Biochemist: The target is a PH domain-containing protein from Streptomyces: MAVDRRNSVVVDINGVAFEDHGVSVDFSWEEIRSVHYKASGNGKALMVAVIHLDGGFFECAVEAKPRERLHQWFAHLAQVLGHYRPMG

The starting binder is a nanobody: QLQLVESGGGLVQPGGSLRLSCEASGSISSIWIMAWYRQAPGKQRELVAWISETGDTDYADSVKGRFTISRDNAKNTVYLQMNSLRPEDTAIYYCAALADYGYGLSLHWGKGTPVTVSS

Folding the sequences together gives this model.
Amino acid sequence: MAVDRRNSVVVDINGVAFEDHGVSVDFSWEEIRSVHYKASGNGKALMVAVIHLDGGFFECAVEAKPRERLHQWFAHLAQVLGHYRPMG
Amino acid sequence: QLQLVESGGGLVQPGGSLRLSCEASGSISSIWIMAWYRQAPGKQRELVAWISETGDTDYADSVKGRFTISRDNAKNTVYLQMNSLRPEDTAIYYCAALADYGYGLSLHWGKGTPVTVSS
């Protein structure tokens, strides 16, 4: 789970869940075409995008504080996505 | 802000080819993912293909093997090469870009370029 004051991203056995400024969206693995993640251009946030099977783009950014937490989030995401989405 | 301008649409016969282009301009840090969508009359907009900044791609099943997405990061431009066109490919084609502004992401849409595949 990645969280800041306004936003969260959860990736687990159920799928991917975003909270963005109080608005929540949940995606089961069966609904997801792909999941993408990267560090923001300034290196301070985790960015996650989900492309839905119906073609919708959904995105959430979560700022890492302290910044070292970003590495922990990347490691955890790689492990979880490798487990539930081994083909990408 | 970011502006997306599509070009290359038109009339083409079945079996023909078209190449769509979409150039992004404006003040941005970078464009993470670029995509093509299409919308036929009376239907919902659907994803055709996407391409990441590192060149990863995926396609709707209906276009695999016929369409190729590519991008030129230096020009912030995405292309869609459409081969073996069919009447069911008739739609308005929209460019989309997921822009990274540092602390946030924003999805931007072009105004569309029409493609008609007809005898």

Where do they meet?

Structural biologist: Mainly on the target's strands. Binder W32, I33 and W50 gather around target H36, while CDR3 leucines cover target M47, F57 and E59. Binder carboxylates pair with target R33 and K38. Numbering is sequential along each chain, not an antibody scheme. No binder here has been made or tested; structures and binding effects are all predictions.

Biochemist: What comes of D to L at position 58, D to F at 100 and Y to D at 103?

Structural biologist: Decline, as predicted. Binder D58 and D100 form salt bridges with target R33 and K38, and Y103 grazes target N42. The variant cannot be placed reliably, but losing both bridges is a plausible cost.

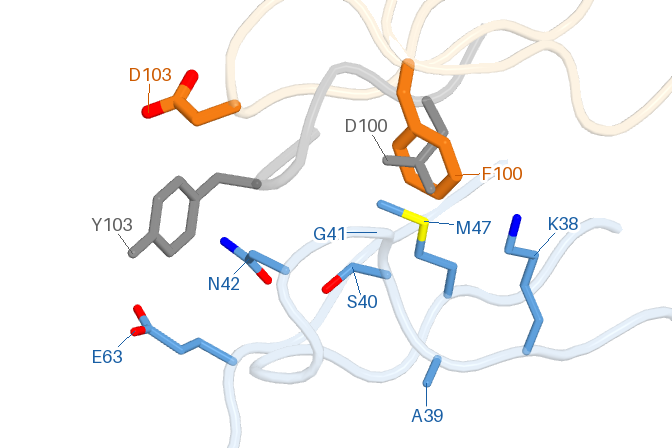
D to F at 100 and Y to D at 103 on the earlier pose, old side chains gray, new orange, and target residues including K38 and N42 blue. Throughout, dashed lines are the polar contacts of just the one model drawn; a bond that most other predictions lack is treated as absent in the text.

Biochemist: Do A to K at position 35, Y to I at 59 and G to D at 102 affect binding at all?

Structural biologist: Yes, they weaken predicted binding, and the pose is uncertain. Beforehand, binder A35 has no steady contact, Y59 brushes target R33, and G102's backbone hydrogen-bonds to target S40. That loop may need glycine's flexibility, though no mutation is isolated.

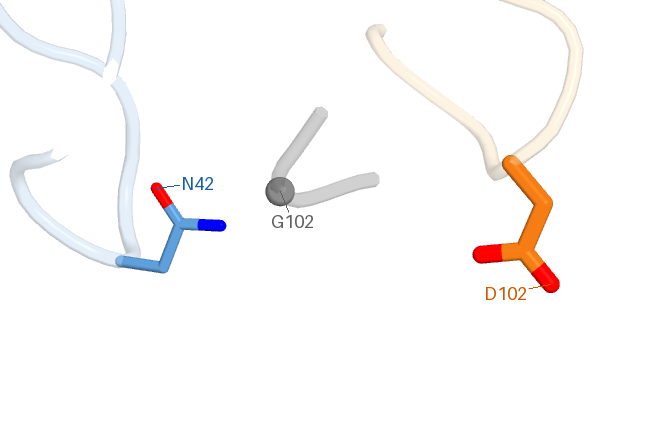
G to D at 102 on the earlier pose, beside target N42.

Biochemist: With I to A at position 33, is binding tightened or loosened?

Structural biologist: Loosened, by the look of the prediction. Binder I33 rests against target H36 and F57. No dependable pose emerges with alanine, which is probably too short to reach both rings.

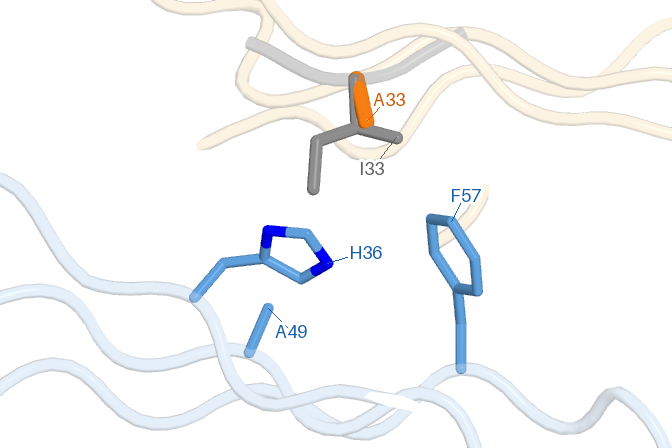
I to A at 33 on the earlier pose, with target H36, A49 and F57.

Biochemist: Give me a verdict on S to T at position 52, E to D at 53 and D to E at 100.

Structural biologist: Improvement, computationally, making this the running best. Binder T52 gains a faint contact with target H36, and D53 keeps the bridge to target K38. Binder E100 loses its own K38 bridge but adds packing against target S40, retaining M47 and the hydrogen bond to G41's backbone. The acids' new lengths may fit better, but the credit cannot be divided.

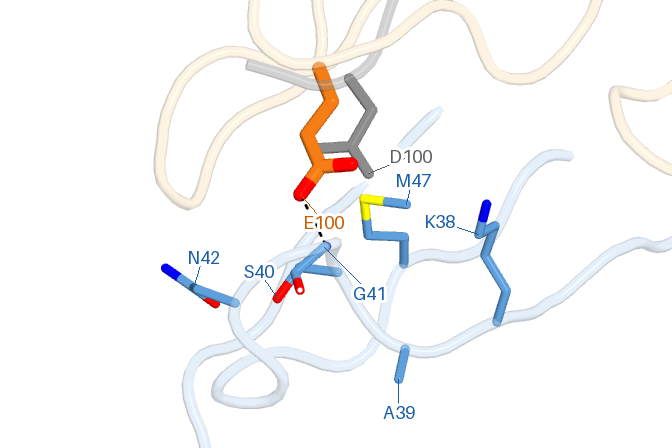
D to E at 100, with target K38, S40, G41 and M47.

Biochemist: Do W to R at position 50, D to L at 53 and Y to F at 103 do anything?

Structural biologist: Yes, modelled binding weakens greatly, with no trustworthy pose. Binder W50 covers target H36 and I51, and D53 pairs with target K38. Losing that ring and that charge probably matters more than altering binder Y103, which only skims the target.

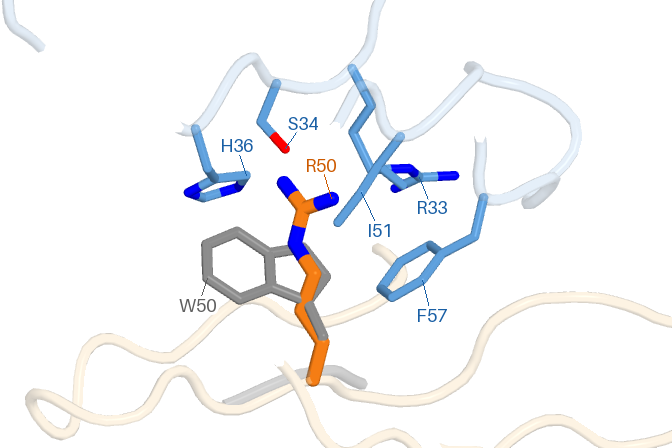
W to R at 50 on the earlier pose, with target R33, H36 and I51.

Biochemist: Does L to P at position 107 tighten or loosen binding?

Structural biologist: It loosens it sharply in the prediction, leaving the pose unresolved. Binder L107 lies against target F57. Proline likely sacrifices that hydrophobic contact and may distort the CDR3 backbone.

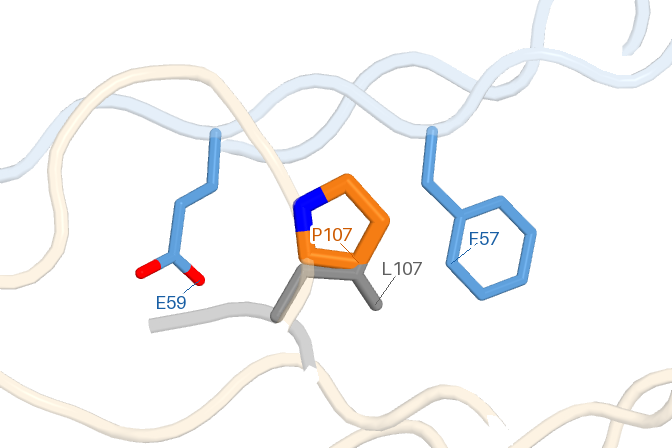
L to P at 107, with target F57 and E59.

Biochemist: Sum up Y to S at position 103.

Structural biologist: A predicted improvement, and the new running best. The tyrosine only brushes target N42, K44 and A61, whereas serine hydrogen-bonds to N42. Binder D58 and E100 regain bridges to target R33 and K38, though E100 stops packing against target S40. A small polar group seems to suit this loop.

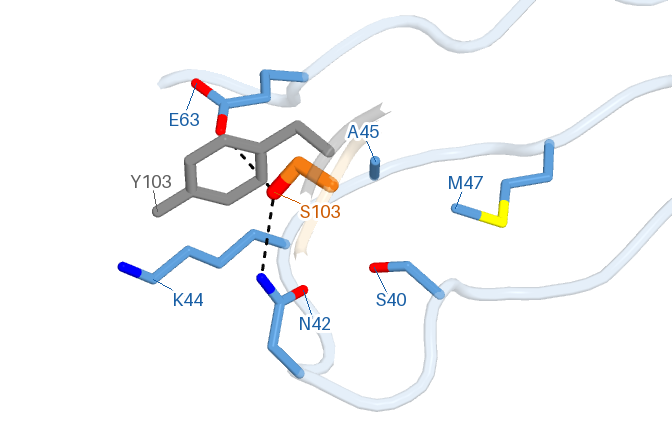
Y to S at 103, with target S40, N42 and K44.

Biochemist: Does S to G at position 106 change binding at all?

Structural biologist: Not really, it's computed to be neutral, so serine stays. Either residue merely grazes target E59, suggesting the hydroxyl contributes little.

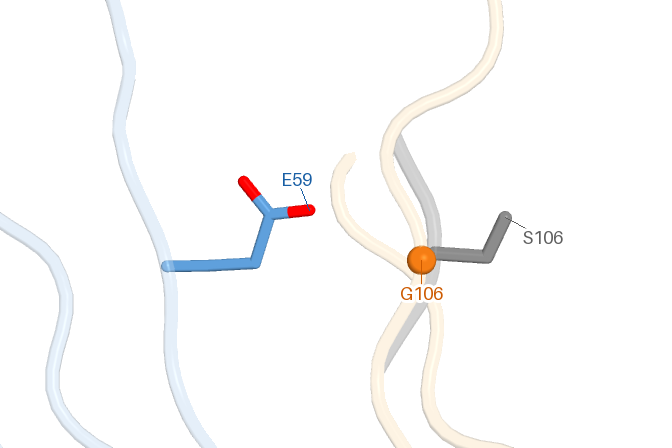
S to G at 106, beside target E59.

Biochemist: Tighter or looser with Y to Q at position 59 and L to Y at both 98 and 105?

Structural biologist: Much looser, the prediction says, with no settled pose. Binder Y59 hydrogen-bonds through its backbone to target R33. Binder L98 contacts target F57 and E59, and L105 contacts target M47, E59 and A61. Tyrosines may be too bulky for those leucine sites.

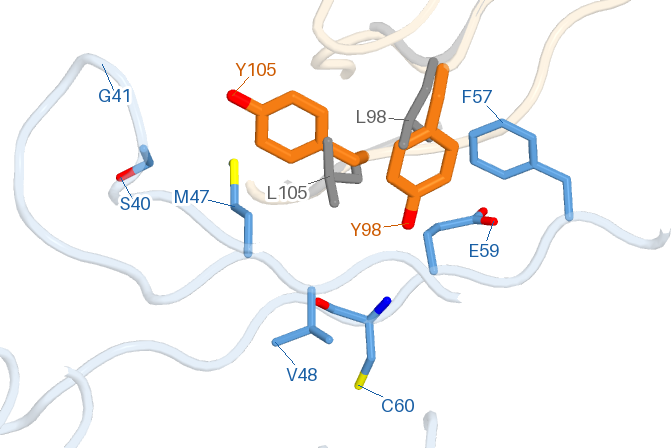
L to Y at 98 and 105 on the earlier pose, with target M47, F57 and E59.

Biochemist: What is the verdict on W to F at position 32, W to Y at 50 and L to F at 105?

Structural biologist: No real predicted change, so the running best stands. Binder F32 keeps target H36, Y37 and K38 but loses M47, V48 and A49. Binder Y50 retains its packing and adds hydrogen bonds to target S34 and H36, while F105 trades target A61 for C60. Binder E100's bridge and S103's hydrogen bond disappear as packing grows elsewhere. Gains and losses may cancel.

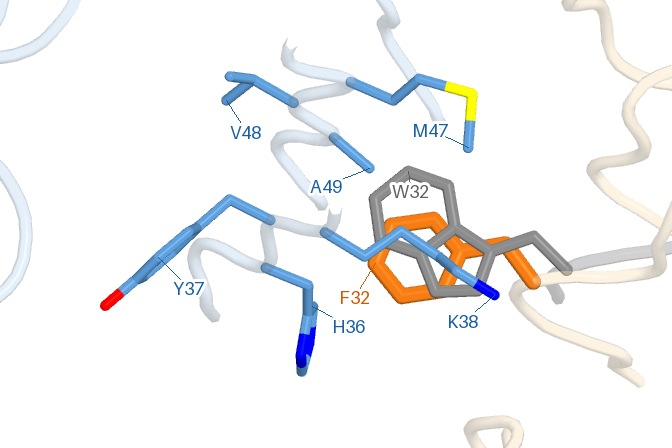
W to F at 32, with target H36, Y37, K38 and M47.

Biochemist: Do T to G at position 54, S to Y at 103 and L to A at 105 matter?

Structural biologist: Yes, expected binding is far weaker. Position 54 has no steady contact either way. Binder Y103 swaps the hydrogen bond to target N42 for contacts with K44 and E63, reversing an earlier gain. Binder A105 hardly reaches target M47 and E59, so lost leucine packing probably adds to the cost.

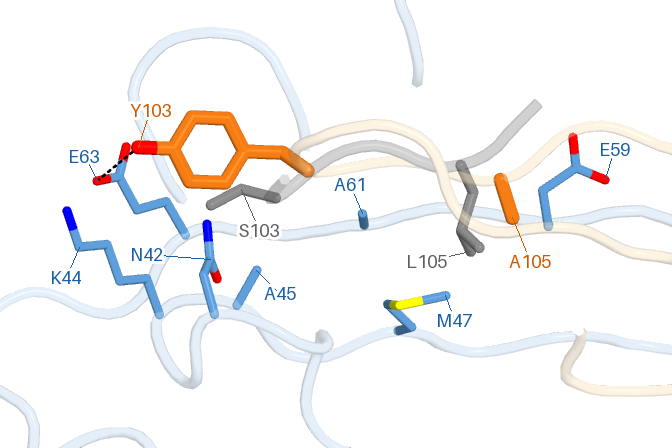
S to Y at 103 and L to A at 105, with target N42, M47, E59 and E63.

Biochemist: With D to I at position 56, is binding tightened or loosened?

Structural biologist: Seemingly neither, as modelled. Neither side chain steadily engages the target, and the running best is unchanged.

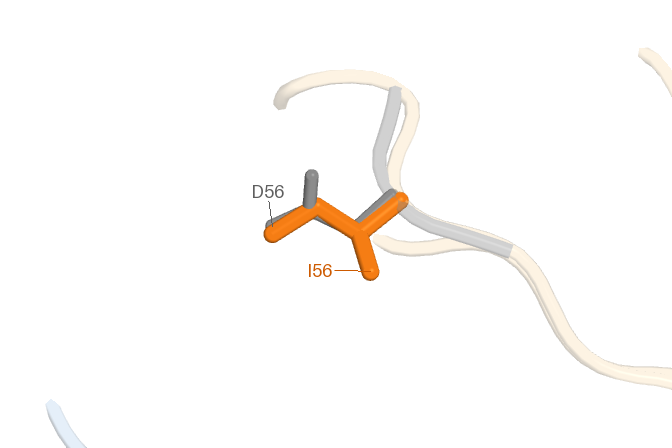
D to I at 56, with no target residue close enough to draw.

Biochemist: How would you describe D to I at position 56 together with T to R at 57 and Y to T at 101?

Structural biologist: As a predicted improvement, and it becomes the running best. None of these positions holds a steady target contact before or after. Elsewhere, binder L47 and W50 gain packing against target F57, and E100 against target S40, while the salt bridges of binder D58 and E100 and the hydrogen bond of S103 go. The interface may settle differently, but the contacts don't explain why.

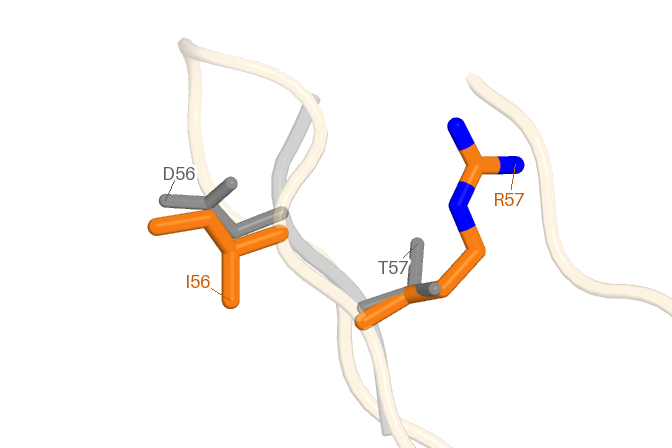
D to I at 56 and T to R at 57, with no target residue close enough to draw.

Biochemist: On this background, does S to G at position 106 do anything?

Structural biologist: Not really, predicted binding is again about the same. Both residues only skim target E59, and serine is kept.

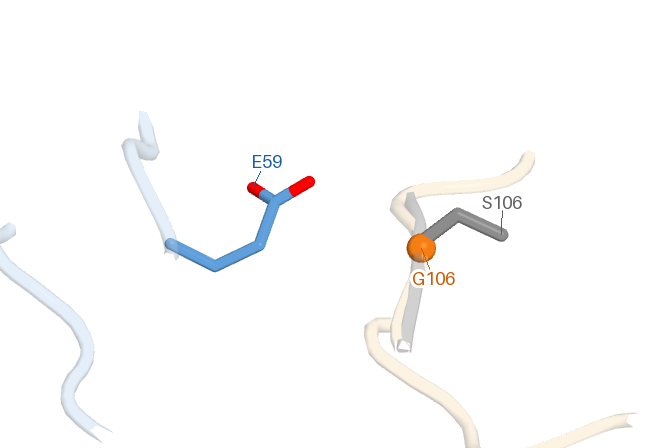
S to G at 106, near target E59.

Biochemist: Is binding tighter or looser with I to V at position 28?

Structural biologist: Apparently neither, by the prediction, so isoleucine stays. This CDR1 position has no lasting target contact with either residue, so trimming it presumably costs little.

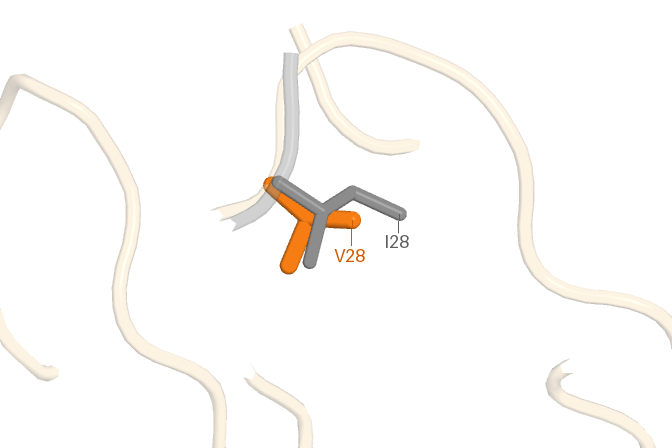
I to V at 28, with no target residue close enough to draw.

Biochemist: Briefly, what follows from T to I at position 52, Y to I at 59 and L to Y at 98?

Structural biologist: A steep predicted decline, without a reliable pose. Binder T52 and Y59 lightly touch target H36 and R33, while L98 sits against target E59. Tyrosine at 98 now appears in two much poorer variants, which suggests crowding, but neither isolates it.

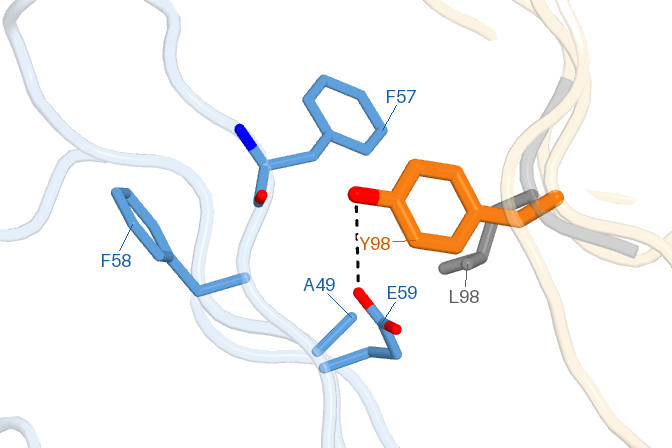
L to Y at 98, with target A49, F57 and E59.

Biochemist: Is there any effect from T to A at position 52, E to D at 100 and L to F at 105?

Structural biologist: Yes, computed binding is much weaker. Binder A52 loses the light touch on target H36, and D100 loses target S40 while keeping G41 and M47. Binder F105 adds target C60 and A61, and G102 gains backbone hydrogen bonds. However, binder L47 and W50 come off target F57, which may outweigh those gains.

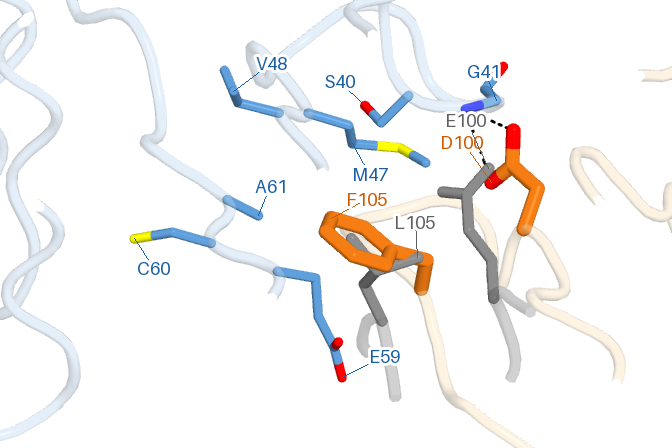
L to F at 105 and E to D at 100, with target S40, G41, M47 and E59.

Biochemist: Tightened or loosened with D to E at position 53, E to H at 100 and L to R at 107?

Structural biologist: Greatly loosened, going by the prediction. Binder E53 still bridges to target K38, and H100 keeps target G41 and M47 but loses S40. Binder R107 still lies against target F57, adding a hydrogen bond to its backbone and a bridge to target E59. Among other shifts, binder I33 loses target H36, binder Y37 loses target G55 and F57, and binder K64 approaches the like-charged target R33. The new polar contacts apparently cannot repay that disruption.

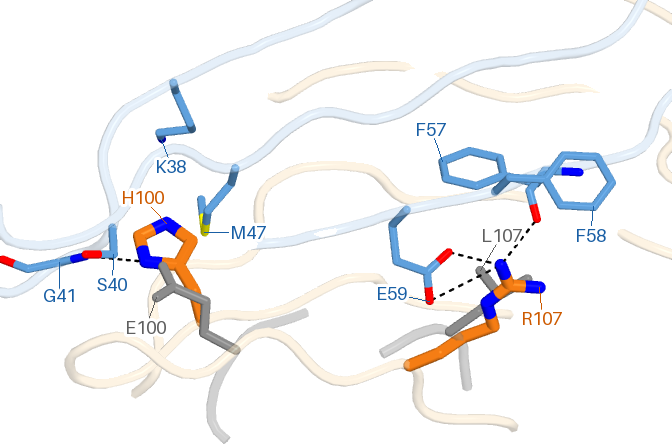
E to H at 100 and L to R at 107, with target G41, M47, F57 and E59.

Biochemist: Which design is best overall?

Structural biologist: The one carrying T52, D53, I56, R57, E100, T101 and S103. It has a confidently modelled interface and is predicted to bind far better than the start: QLQLVESGGGLVQPGGSLRLSCEASGSISSIWIMAWYRQAPGKQRELVAWITDTGIRDYADSVKGRFTISRDNAKNTVYLQMNSLRPEDTAIYYCAALAETGSGLSLHWGKGTPVTVSS

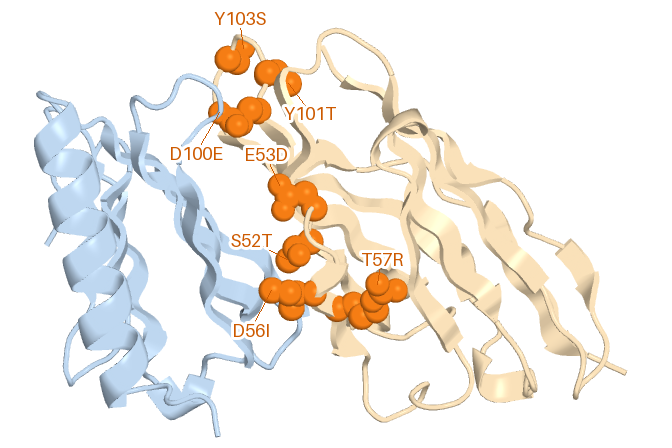
The final complex, target pale blue and binder pale orange, with side chains that differ from the start as orange spheres.

Biochemist: So what does this target want from a binder?

Structural biologist: The predictions favor hydrophobic cover over target H36, M47 and F57. On the binder, that means aromatics at 32 and 50, isoleucine at 33 and leucines at 47, 98, 105 and 107, with Y37 hydrogen-bonding to the backbone of target G55. Around that core, they favor aspartate at 53 for target K38, glutamate at 100 by target S40 and G41, and serine over tyrosine at 103. Binder positions 28, 56 and 106 tolerate the substitutions tried.

They disfavor alanine at 33 and proline at 107. Judging only from combined mutations, they also disfavor arginine at 50 or 107, tyrosine at 98, alanine at 105 and hydrophobic replacements for the interface acids. Extra hydrogen bonds or salt bridges seem a poor trade for lost packing around target F57.